The target was a bacterial SIS domain-containing protein.

Target sequence: MKNFFRSFNDSVHQAVGCLVVTNRGGQIIENEQAFRELCGISRGIQEQGRKQYLVGNGASASFANHMALDWTKNGGVPSHAFSDSSLLTAMGNDLGYEEAFSAPLSWYAKSGDLLITISSSGNSPNIIRTIDTARKKGMGVITLSGLRPDNQSRQLGDLNLYTGAKTYGVVECAHQILLHAWLDLFIGIEEWSTGDFQNMRQVRD

Starting nanobody, numbered sequentially along its chain: QVQLQESGGGLVQAGGSLRLSCAASGSSSSIGGAGWYRQAPGKQREFVAISLLSMKIYAGSVKGRFTISRDNAKNTVYLQMNSLEPEDTAVYYCNVYYGPGSYWGQGTQVTVSA

Co-folded model of the target and the binder:
Amino acid sequence: MKNFFRSFNDSVHQAVGCLVVTNRGGQIIENEQAFRELCGISRGIQEQGRKQYLVGNGASASFANHMALDWTKNGGVPSHAFSDSSLLTAMGNDLGYEEAFSAPLSWYAKSGDLLITISSSGNSPNIIRTIDTARKKGMGVITLSGLRPDNQSRQLGDLNLYTGAKTYGVVECAHQILLHAWLDLFIGIEEWSTGDFQNMRQVRD
Amino acid sequence: QVQLQESGGGLVQAGGSLRLSCAASGSSSSIGGAGWYRQAPGKQREFVAISLLSMKIYAGSVKGRFTISRDNAKNTVYLQMNSLEPEDTAVYYCNVYYGPGSYWGQGTQVTVSA
């Protein structure tokens, strides 16, 4: 490819621009409205004293861990990821890796908490099992997926964010953009704002 | 700005039913979450119910008697109150989440006579 770096950046831009958000009934929600809903959901979680749980594999585990930090520290919404290596090795060794997130979710999460899943394929068994556990516990579920449009996780959330890129690298870039956009809208950060981070954390009334 | 209009309050005898409504105006966007709180004379405002995604959460004192629901097309949240007791007498406030904000109604009085 003649201009690989430009073509890669264009692919990421296109993947984000072609975001499709659906609700549980499969109805498409306009993207600006979807982000307003996402913010309101996280506000509700915060004000009800509930928690957000983020799970993913590989790069998506890193996104889950990082966003749990950012939501908690910068957003003021208590959030967790199951990234402790001792926990993960015990779950994988003792219960099998398909239980790696669903088991700790069943122990820590409560009815009214939120699960956020991040899965490029949307079909990873440990993600699908975690969604099932969340449903049984009366949790809300938001999914991020990519690759195949008919993937399983896209069919299972209360809101489902699908980025129809064909490679893991482009899907992963797009997912992290969406995750930051959700938090940034929640705390009121805009690109043209040049104030210090303390001032940028204030939420508009 | 989102503005909230509560309705459906009033006087009812014990064992009766009321349905509260809270309509959000100022945008056609769906509400991210909505709930009800209440405040009896001389008491602190207390949680009643919340609807958030597919989740519905109730205070223990109203569970089984009250039902929260939403009509997203009308940007309206409802509280169906059955088997009302004198202890349910309070001003009922709706609370909605829209974008990064949280908004409150002015309240509607519910009075349950013995």
């Amino acid at each position: 490819m003649k201009n690989f770096f430009r073509s890669f950046n264009d692919s990421v831009h296109q993947a984000v621009g072609c975001l499709v958000v659906t609700n549980r009934g499969g109805q498409i929600i306009e993207n600006e409205q979807a982000f307003r809903e996402l913010c309101g959901i996280s506000r509700g979680i915060q004000e009800q004293g509930r928690k957000q749980y983020l799970v993913g594999n590989g790069a998506s585990a890193s996104f889950a861990n990082h966003m749990a930090l950012d939501w908690t520290k910068n957003g003021g919404v208590p959030s967790h990821a199951f990234s402790d290596s001792s926990l993960l090795t015990a779950m994988g060794n003792d219960l099998g890796y398909e239980e790696a997130f669903s088991a700790p979710l069943s122990w820590y999460a409560k009815s009214g908490d939120l699960l956020i899943t991040i899965s490029s394929s949307g079909n990873s068994p440990n993600i699908i099992r975690t969604i099932d556990t969340a449903r049984k516990k009366g949790m809300g579920v938001i999914t991020l997926s990519g690759l195949r449009p008919d993937n399983q996780s896209r069919q299972l959330g209360d809101l489902n964010l699908y980025t129809g890129a064909k490679t893991y690298g482009v899907v992963e870039c797009a997912h992290q953009i969406l995750l930051h956009a959700w938090l940034d809208l929640f705390i009121g950060i805009e690109e043209w704002s040049t104030g210090d981070f303390q001032n940028m954390r204030q939420v508009r009334d | 700005q989102v503005q909230l209009q509560e309705s459906g309050g009033g006087l009812v005898q014990a064992g009766g039913s009321l349905r509260l409504s809270c309509a959000a105006s100022g945008s056609s966007s769906s509400i991210g979450g909505a709930g009800w709180y209440r405040q009896a004379p001389g008491k602190q405002r207390e949680f009643v119910a919340i609807s958030l995604l597919s989740m519905k959460i109730y205070a223990g004192s109203v569970k089984g008697r009250f039902t929260i629901s939403r009509d997203n097309a009308k940007n309206t949240v409802y509280l169906q109150m059955n088997s009302l007791e004198p202890e349910d007498t309070a001003v009922y406030y709706c609370n909605v989440y829209y974008g990064p904000g949280s908004y409150w109604g002015q309240g509607t009085q519910v009075t349950v006579s013995a």

All structures and binding outcomes described here were computed, and none came from an assay.

With G32→T and G33→L in place in the binder's CDR1, predicted binding fell sharply. G32 had grazed target E37, G40 and I41, while G33 had no stable partner. The design could not be placed reliably on the target, perhaps because side chains crowded a loop lying close to the target helix.

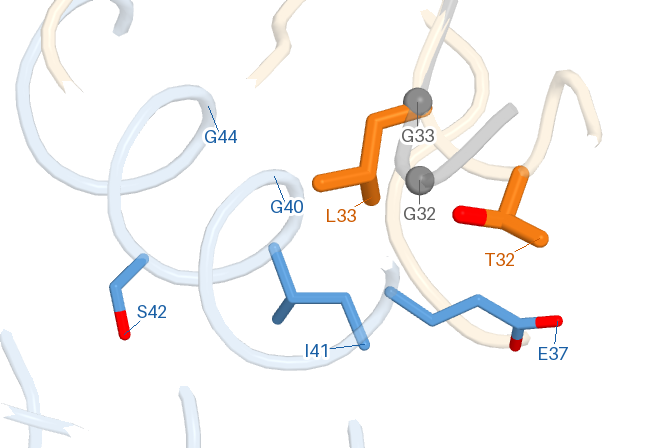
G32→T and G33→L overlaid on the earlier pose near target E37, G40 and I41, with old side chains gray, new ones orange and target residues blue. These views use one predicted model apiece and draw its polar contacts as dashes; a bond that most other predictions lack is treated as absent in the text.

I31→F and K56→L seemed to enhance modelled affinity over the starting nanobody, and this design became the current lead. Neither original residue had made a lasting contact. Binder F31 now brushed target E37, while L56 in CDR2 remained free. So small a change in contacts did not explain the gain.

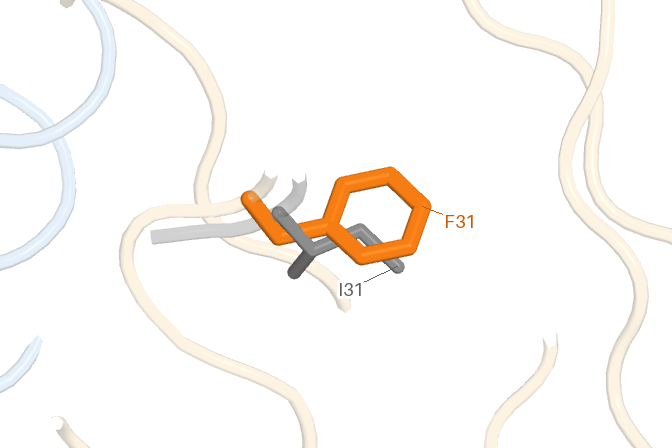
I31→F in the binder, with no target residue near enough to be drawn.

For Y97→K and G99→D in CDR3, the predicted effect was strongly unfavorable. Binder Y97 had lain against target G40, R43, G44 and E47, hydrogen-bonding to the last, and G99 had formed backbone-to-backbone hydrogen bonds with target R36 and G40. No dependable pose emerged. The charged replacements probably supplied neither the ring's flat surface nor glycine's close approach.

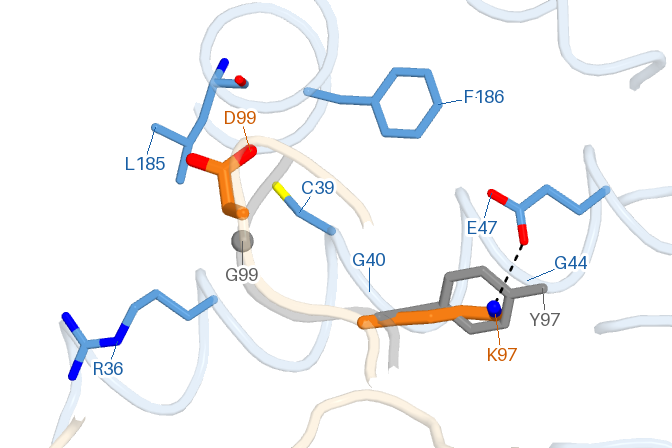
Y97→K and G99→D beside target R36, G40, G44 and E47.

S54→G and Y97→F, within the binding loops, heavily disfavored computed binding. Binder F97 kept the ring's packing but lacked the hydroxyl that had bonded to target E47, and G54 in CDR2 lost serine's hydrogen bond to target D158. The combined loss, or a loop loosened by glycine, may have been responsible.

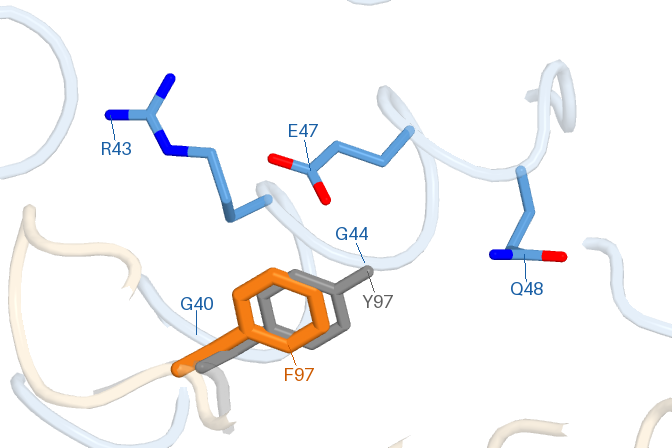
Y97→F against target G40, R43, G44 and E47.

The binder with I50→R and G99→S was expected to bind far less avidly than the current lead. I50 in CDR2 had rested on target Q48, and G99 had bonded to the helix backbone. The new complex was too uncertain to interpret, though a long charged side chain at the first site or the loss of glycine at the second could have spoiled the fit.

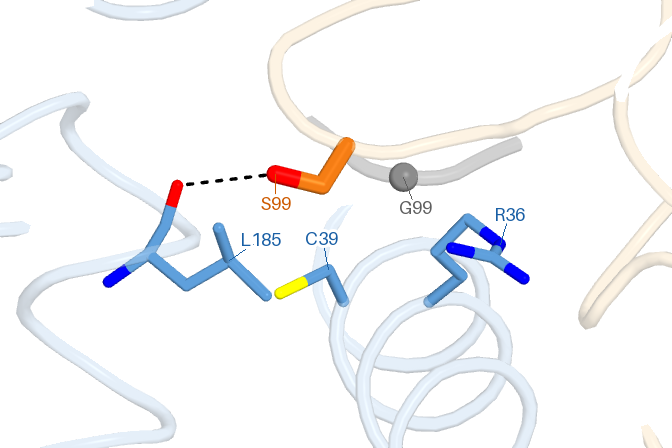
G99→S near target R36, C39 and L185.

With L56→I and Y98→W in place, predicted binding stayed about level, and the current lead was retained. Binder position 56 still had no steady partner, and in CDR3 tryptophan leaned on target R36 as tyrosine had. Either aromatic face apparently suited the arginine.

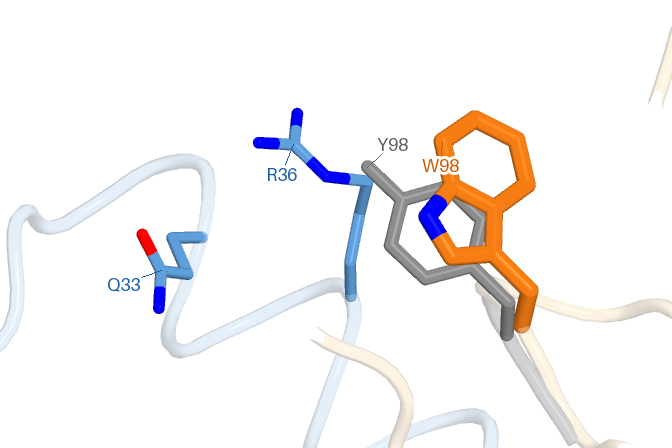
Y98→W beside target Q33 and R36.

L53→Y and Y97→L seemed to diminish modelled affinity greatly. L53 in CDR2 had nestled among target I41, G140, I142, D158 and L159, while Y97 had covered the helix. No trustworthy pose was obtained. Tyrosine may have been too bulky for the largely nonpolar recess, or leucine a poor substitute for a flat ring.

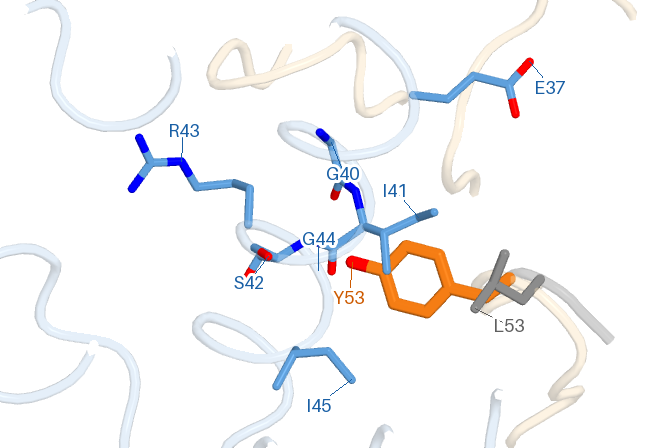
L53→Y overlaid on the earlier pose, with target E37, I41, G44 and I45.

For L53→N and S54→T, the computed effect was very unfavorable, with no well-defined complex. Asparagine put a polar amide where leucine had met target I41, I142 and L159, plausibly sacrificing hydrophobic burial. Threonine kept a hydroxyl, but whether it could still reach target D158 was unknown.

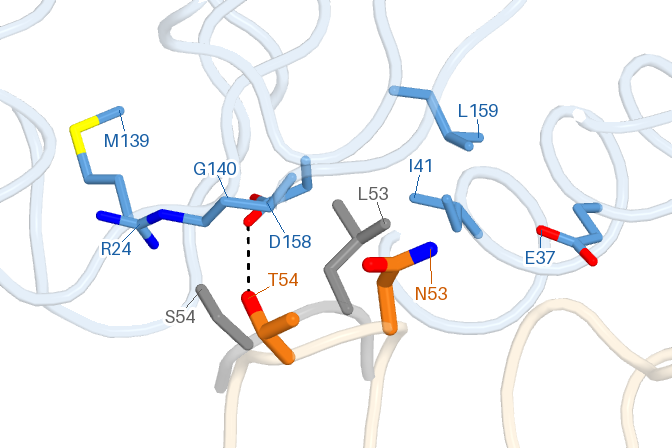
L53→N and S54→T near target I41, G140, D158 and L159.

Within the nanobody's binding region, I50→Y and P100→F strongly disfavored predicted binding. I50 had contacted target Q48, and P100 in CDR3 had touched target F186 while its backbone bonded to target R43. The binder's placement became uncertain. Either large ring could have crowded the interface, and losing proline may have relaxed the loop.

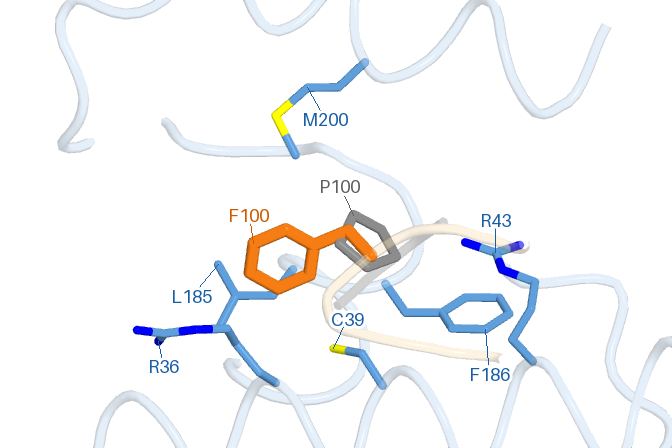
P100→F among target C39, R43, L185 and F186.

The binder with L52→N and M55→N was predicted to bind much less avidly than the current lead. In CDR2, L52 had covered target G44 and I45, and M55 had stretched across target G112, M139 and G140. No credible pose remained, consistent with these surfaces preferring nonpolar side chains to amides, which are costly to strip of water.

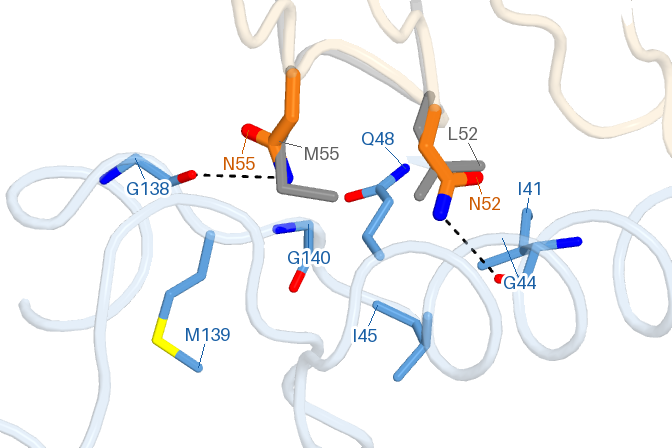
L52→N and M55→N near target G44, I45, M139 and G140.

With S54→G and P100→S in place, computed binding dropped steeply, and no settled pose was found. The edits removed the hydroxyl that had bonded to target D158 and the ring that had met target F186. Both also added backbone freedom, which may have made the bound loop shapes harder to hold.

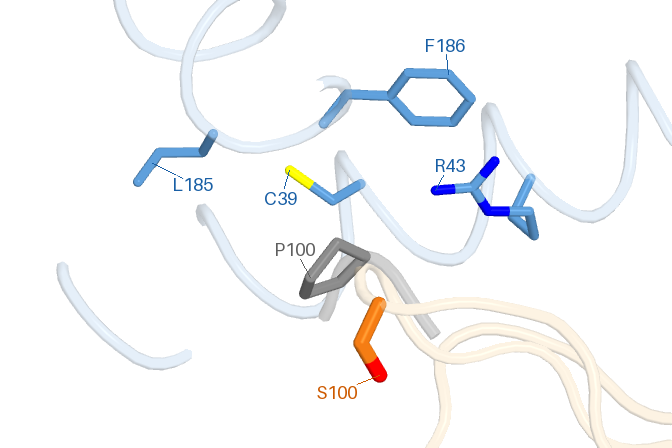
P100→S beside target C39, R43, L185 and F186.

L52→I and Y98→W seemed to enhance predicted affinity, and both entered the current lead. Binder I52 packed against target I41 and G44, where leucine had met G44 and I45, and W98 reached target Q33 as well as R36. Elsewhere, binder L53 lost contact with target I142, and binder Y97 and G99 lost their hydrogen bonds to target E47 and G40, respectively. Better packing presumably outweighed these losses. The earlier neutral design containing W98 pointed toward I52 or the combination, although neither edit was tested alone.

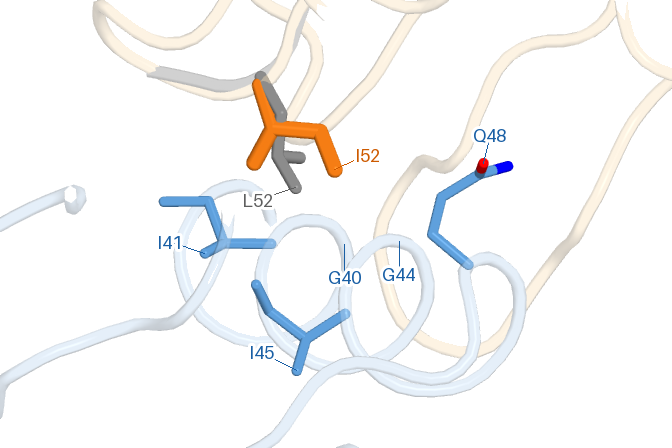
L52→I against target I41, G44 and I45.

For L53→I and S54→E, the predicted effect was roughly neutral, and neither was kept. Binder I53 held on to target I41 and D158 but not G140 or L159, while E54 gave up the hydrogen bond to target D158 and only skimmed target R24. That bond was apparently dispensable here, and an aliphatic side chain at 53 may have preserved enough packing.

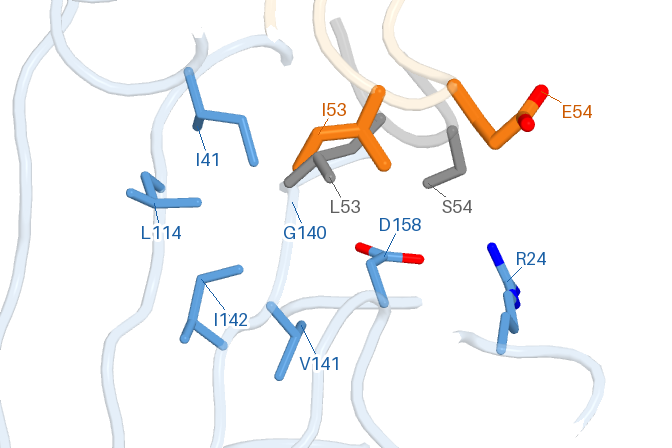
L53→I and S54→E near target R24, I41 and D158.

S28→N and G32→L, within CDR1, greatly disfavored modelled binding. In the current lead, S28 hydrogen-bonded to target Q33, and G32 lay just against target E37, G40 and I41. Without a reliable pose the cause stayed open, but another large loss involving G32 suggested that there was little room there.

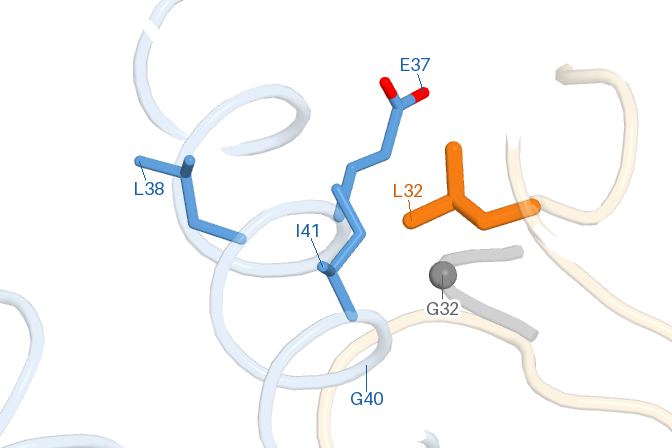
G32→L beside target E37, L38, G40 and I41.

The binder with L53→M and Y97→S was expected to bind far less avidly than the current lead, and it could not be positioned with confidence. Methionine was still nonpolar, though more flexible than the leucine beside target I41 and L159. Serine was too small to span target G40, R43, G44 and E47 as tyrosine had, a plausible but unproven cause.

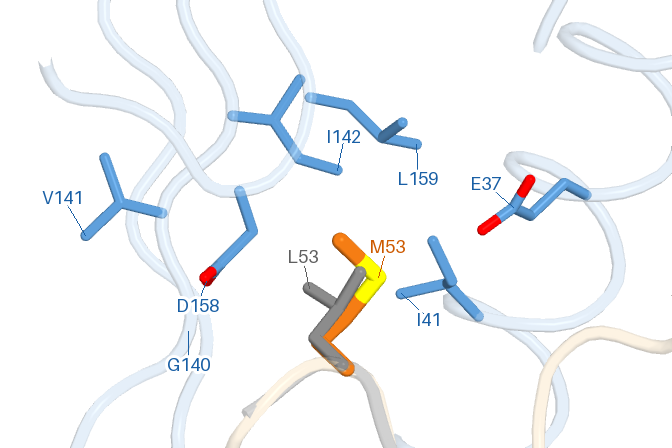
L53→M overlaid on the earlier pose, among target I41, G140, I142, D158 and L159.

With S29→F and S102→A in place, predicted binding rose, and this design became the current lead. Neither serine had held a steady contact in the preceding lead. F29 in CDR1 lightly touched target Q33, A102 in CDR3 stayed unengaged, and binder S30 gained packing against target E37. A subtle resettling of CDR1 may have contributed.

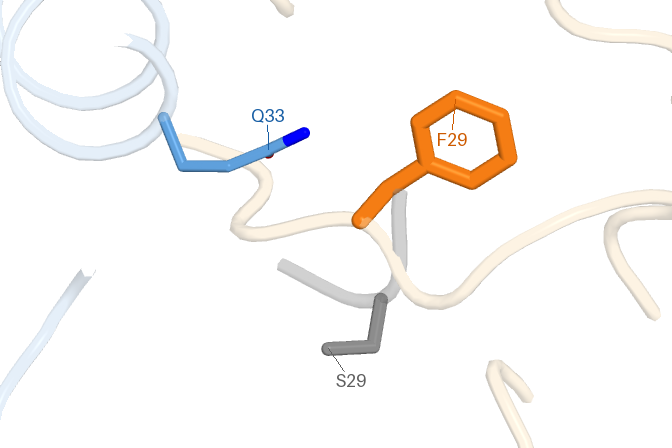
S29→F beside target Q33.

F29→L and G32→D seemed to diminish computed affinity severely, leaving no convincing pose. Both original residues had made only glancing contacts, F29 with target Q33 and G32 with target E37, G40 and I41. Like threonine and leucine before it, aspartate may simply not have fitted at 32, and repulsion from target E37 could have added to the cost.

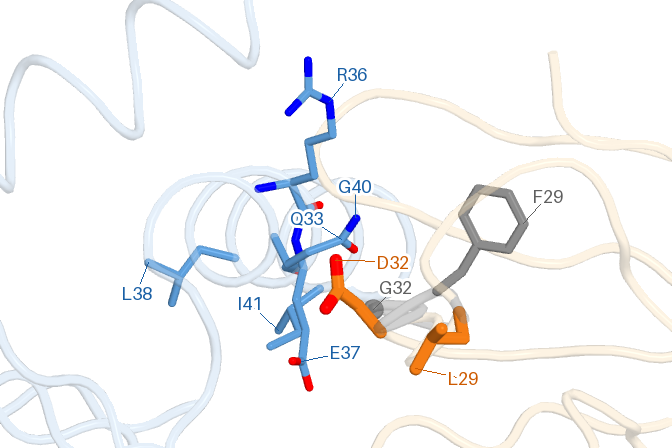
F29→L and G32→D overlaid on the earlier pose, near target Q33, E37, G40 and I41.

For G99→N and P100→F, the predicted effect was highly unfavorable. Binder N99 packed against and hydrogen-bonded to target R36, replacing glycine's backbone-to-backbone bond, and F100 met target C39 and L185 as proline did in the current lead. Binder framework residue Y37 gained a hydrogen bond to target Q48, but binder S30 lost its packing with target E37, and binder W98 lost a hydrogen bond to target Q33. A reshaped CDR3 may have shifted the binder into a poorer fit.

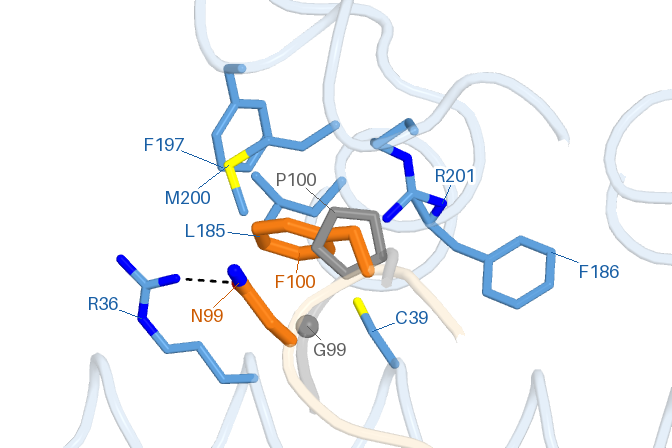
G99→N and P100→F near target R36, C39, L185 and F186.

The best design overall carried S29→F, I31→F, L52→I, K56→L, Y98→W and S102→A, and was predicted to bind far better than the starting nanobody.

Final sequence: QVQLQESGGGLVQAGGSLRLSCAASGSSFSFGGAGWYRQAPGKQREFVAISILSMLIYAGSVKGRFTISRDNAKNTVYLQMNSLEPEDTAVYYCNVYWGPGAYWGQGTQVTVSA

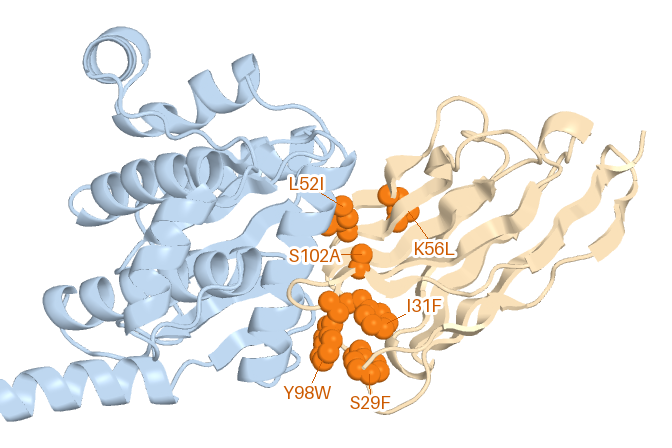
The final complex, with the target pale blue, the binder pale orange and side chains that differ from the start as orange spheres.

Taken together, the predictions favored a binder that fitted closely around the target helix from Q33 to Q48. In CDR2 they favored nonpolar side chains: I50 against target Q48, I52 against target I41 and G44, leucine or isoleucine at 53 between target I41 and D158, and M55 across target G112, M139 and G140. Binder F47 and I57 extended this surface to target Q48 and R50, respectively, while binder S54 supplied a hydrogen bond to target D158 that appeared replaceable.

In CDR3, the preferred arrangement was tyrosine at 97 over target G40 and G44, an aromatic residue at 98 against target R36, and G99 followed by P100 for close backbone contact. In CDR1, S30 engaged target Q33 and E37, and position 32 was best left as glycine. Because edits came in pairs, these preferences remained inferences. The predictions nonetheless argued against adding a side chain at binder position 32 or 99, replacing Y97 or P100, enlarging I50, or putting polar amides on the nonpolar face of CDR2.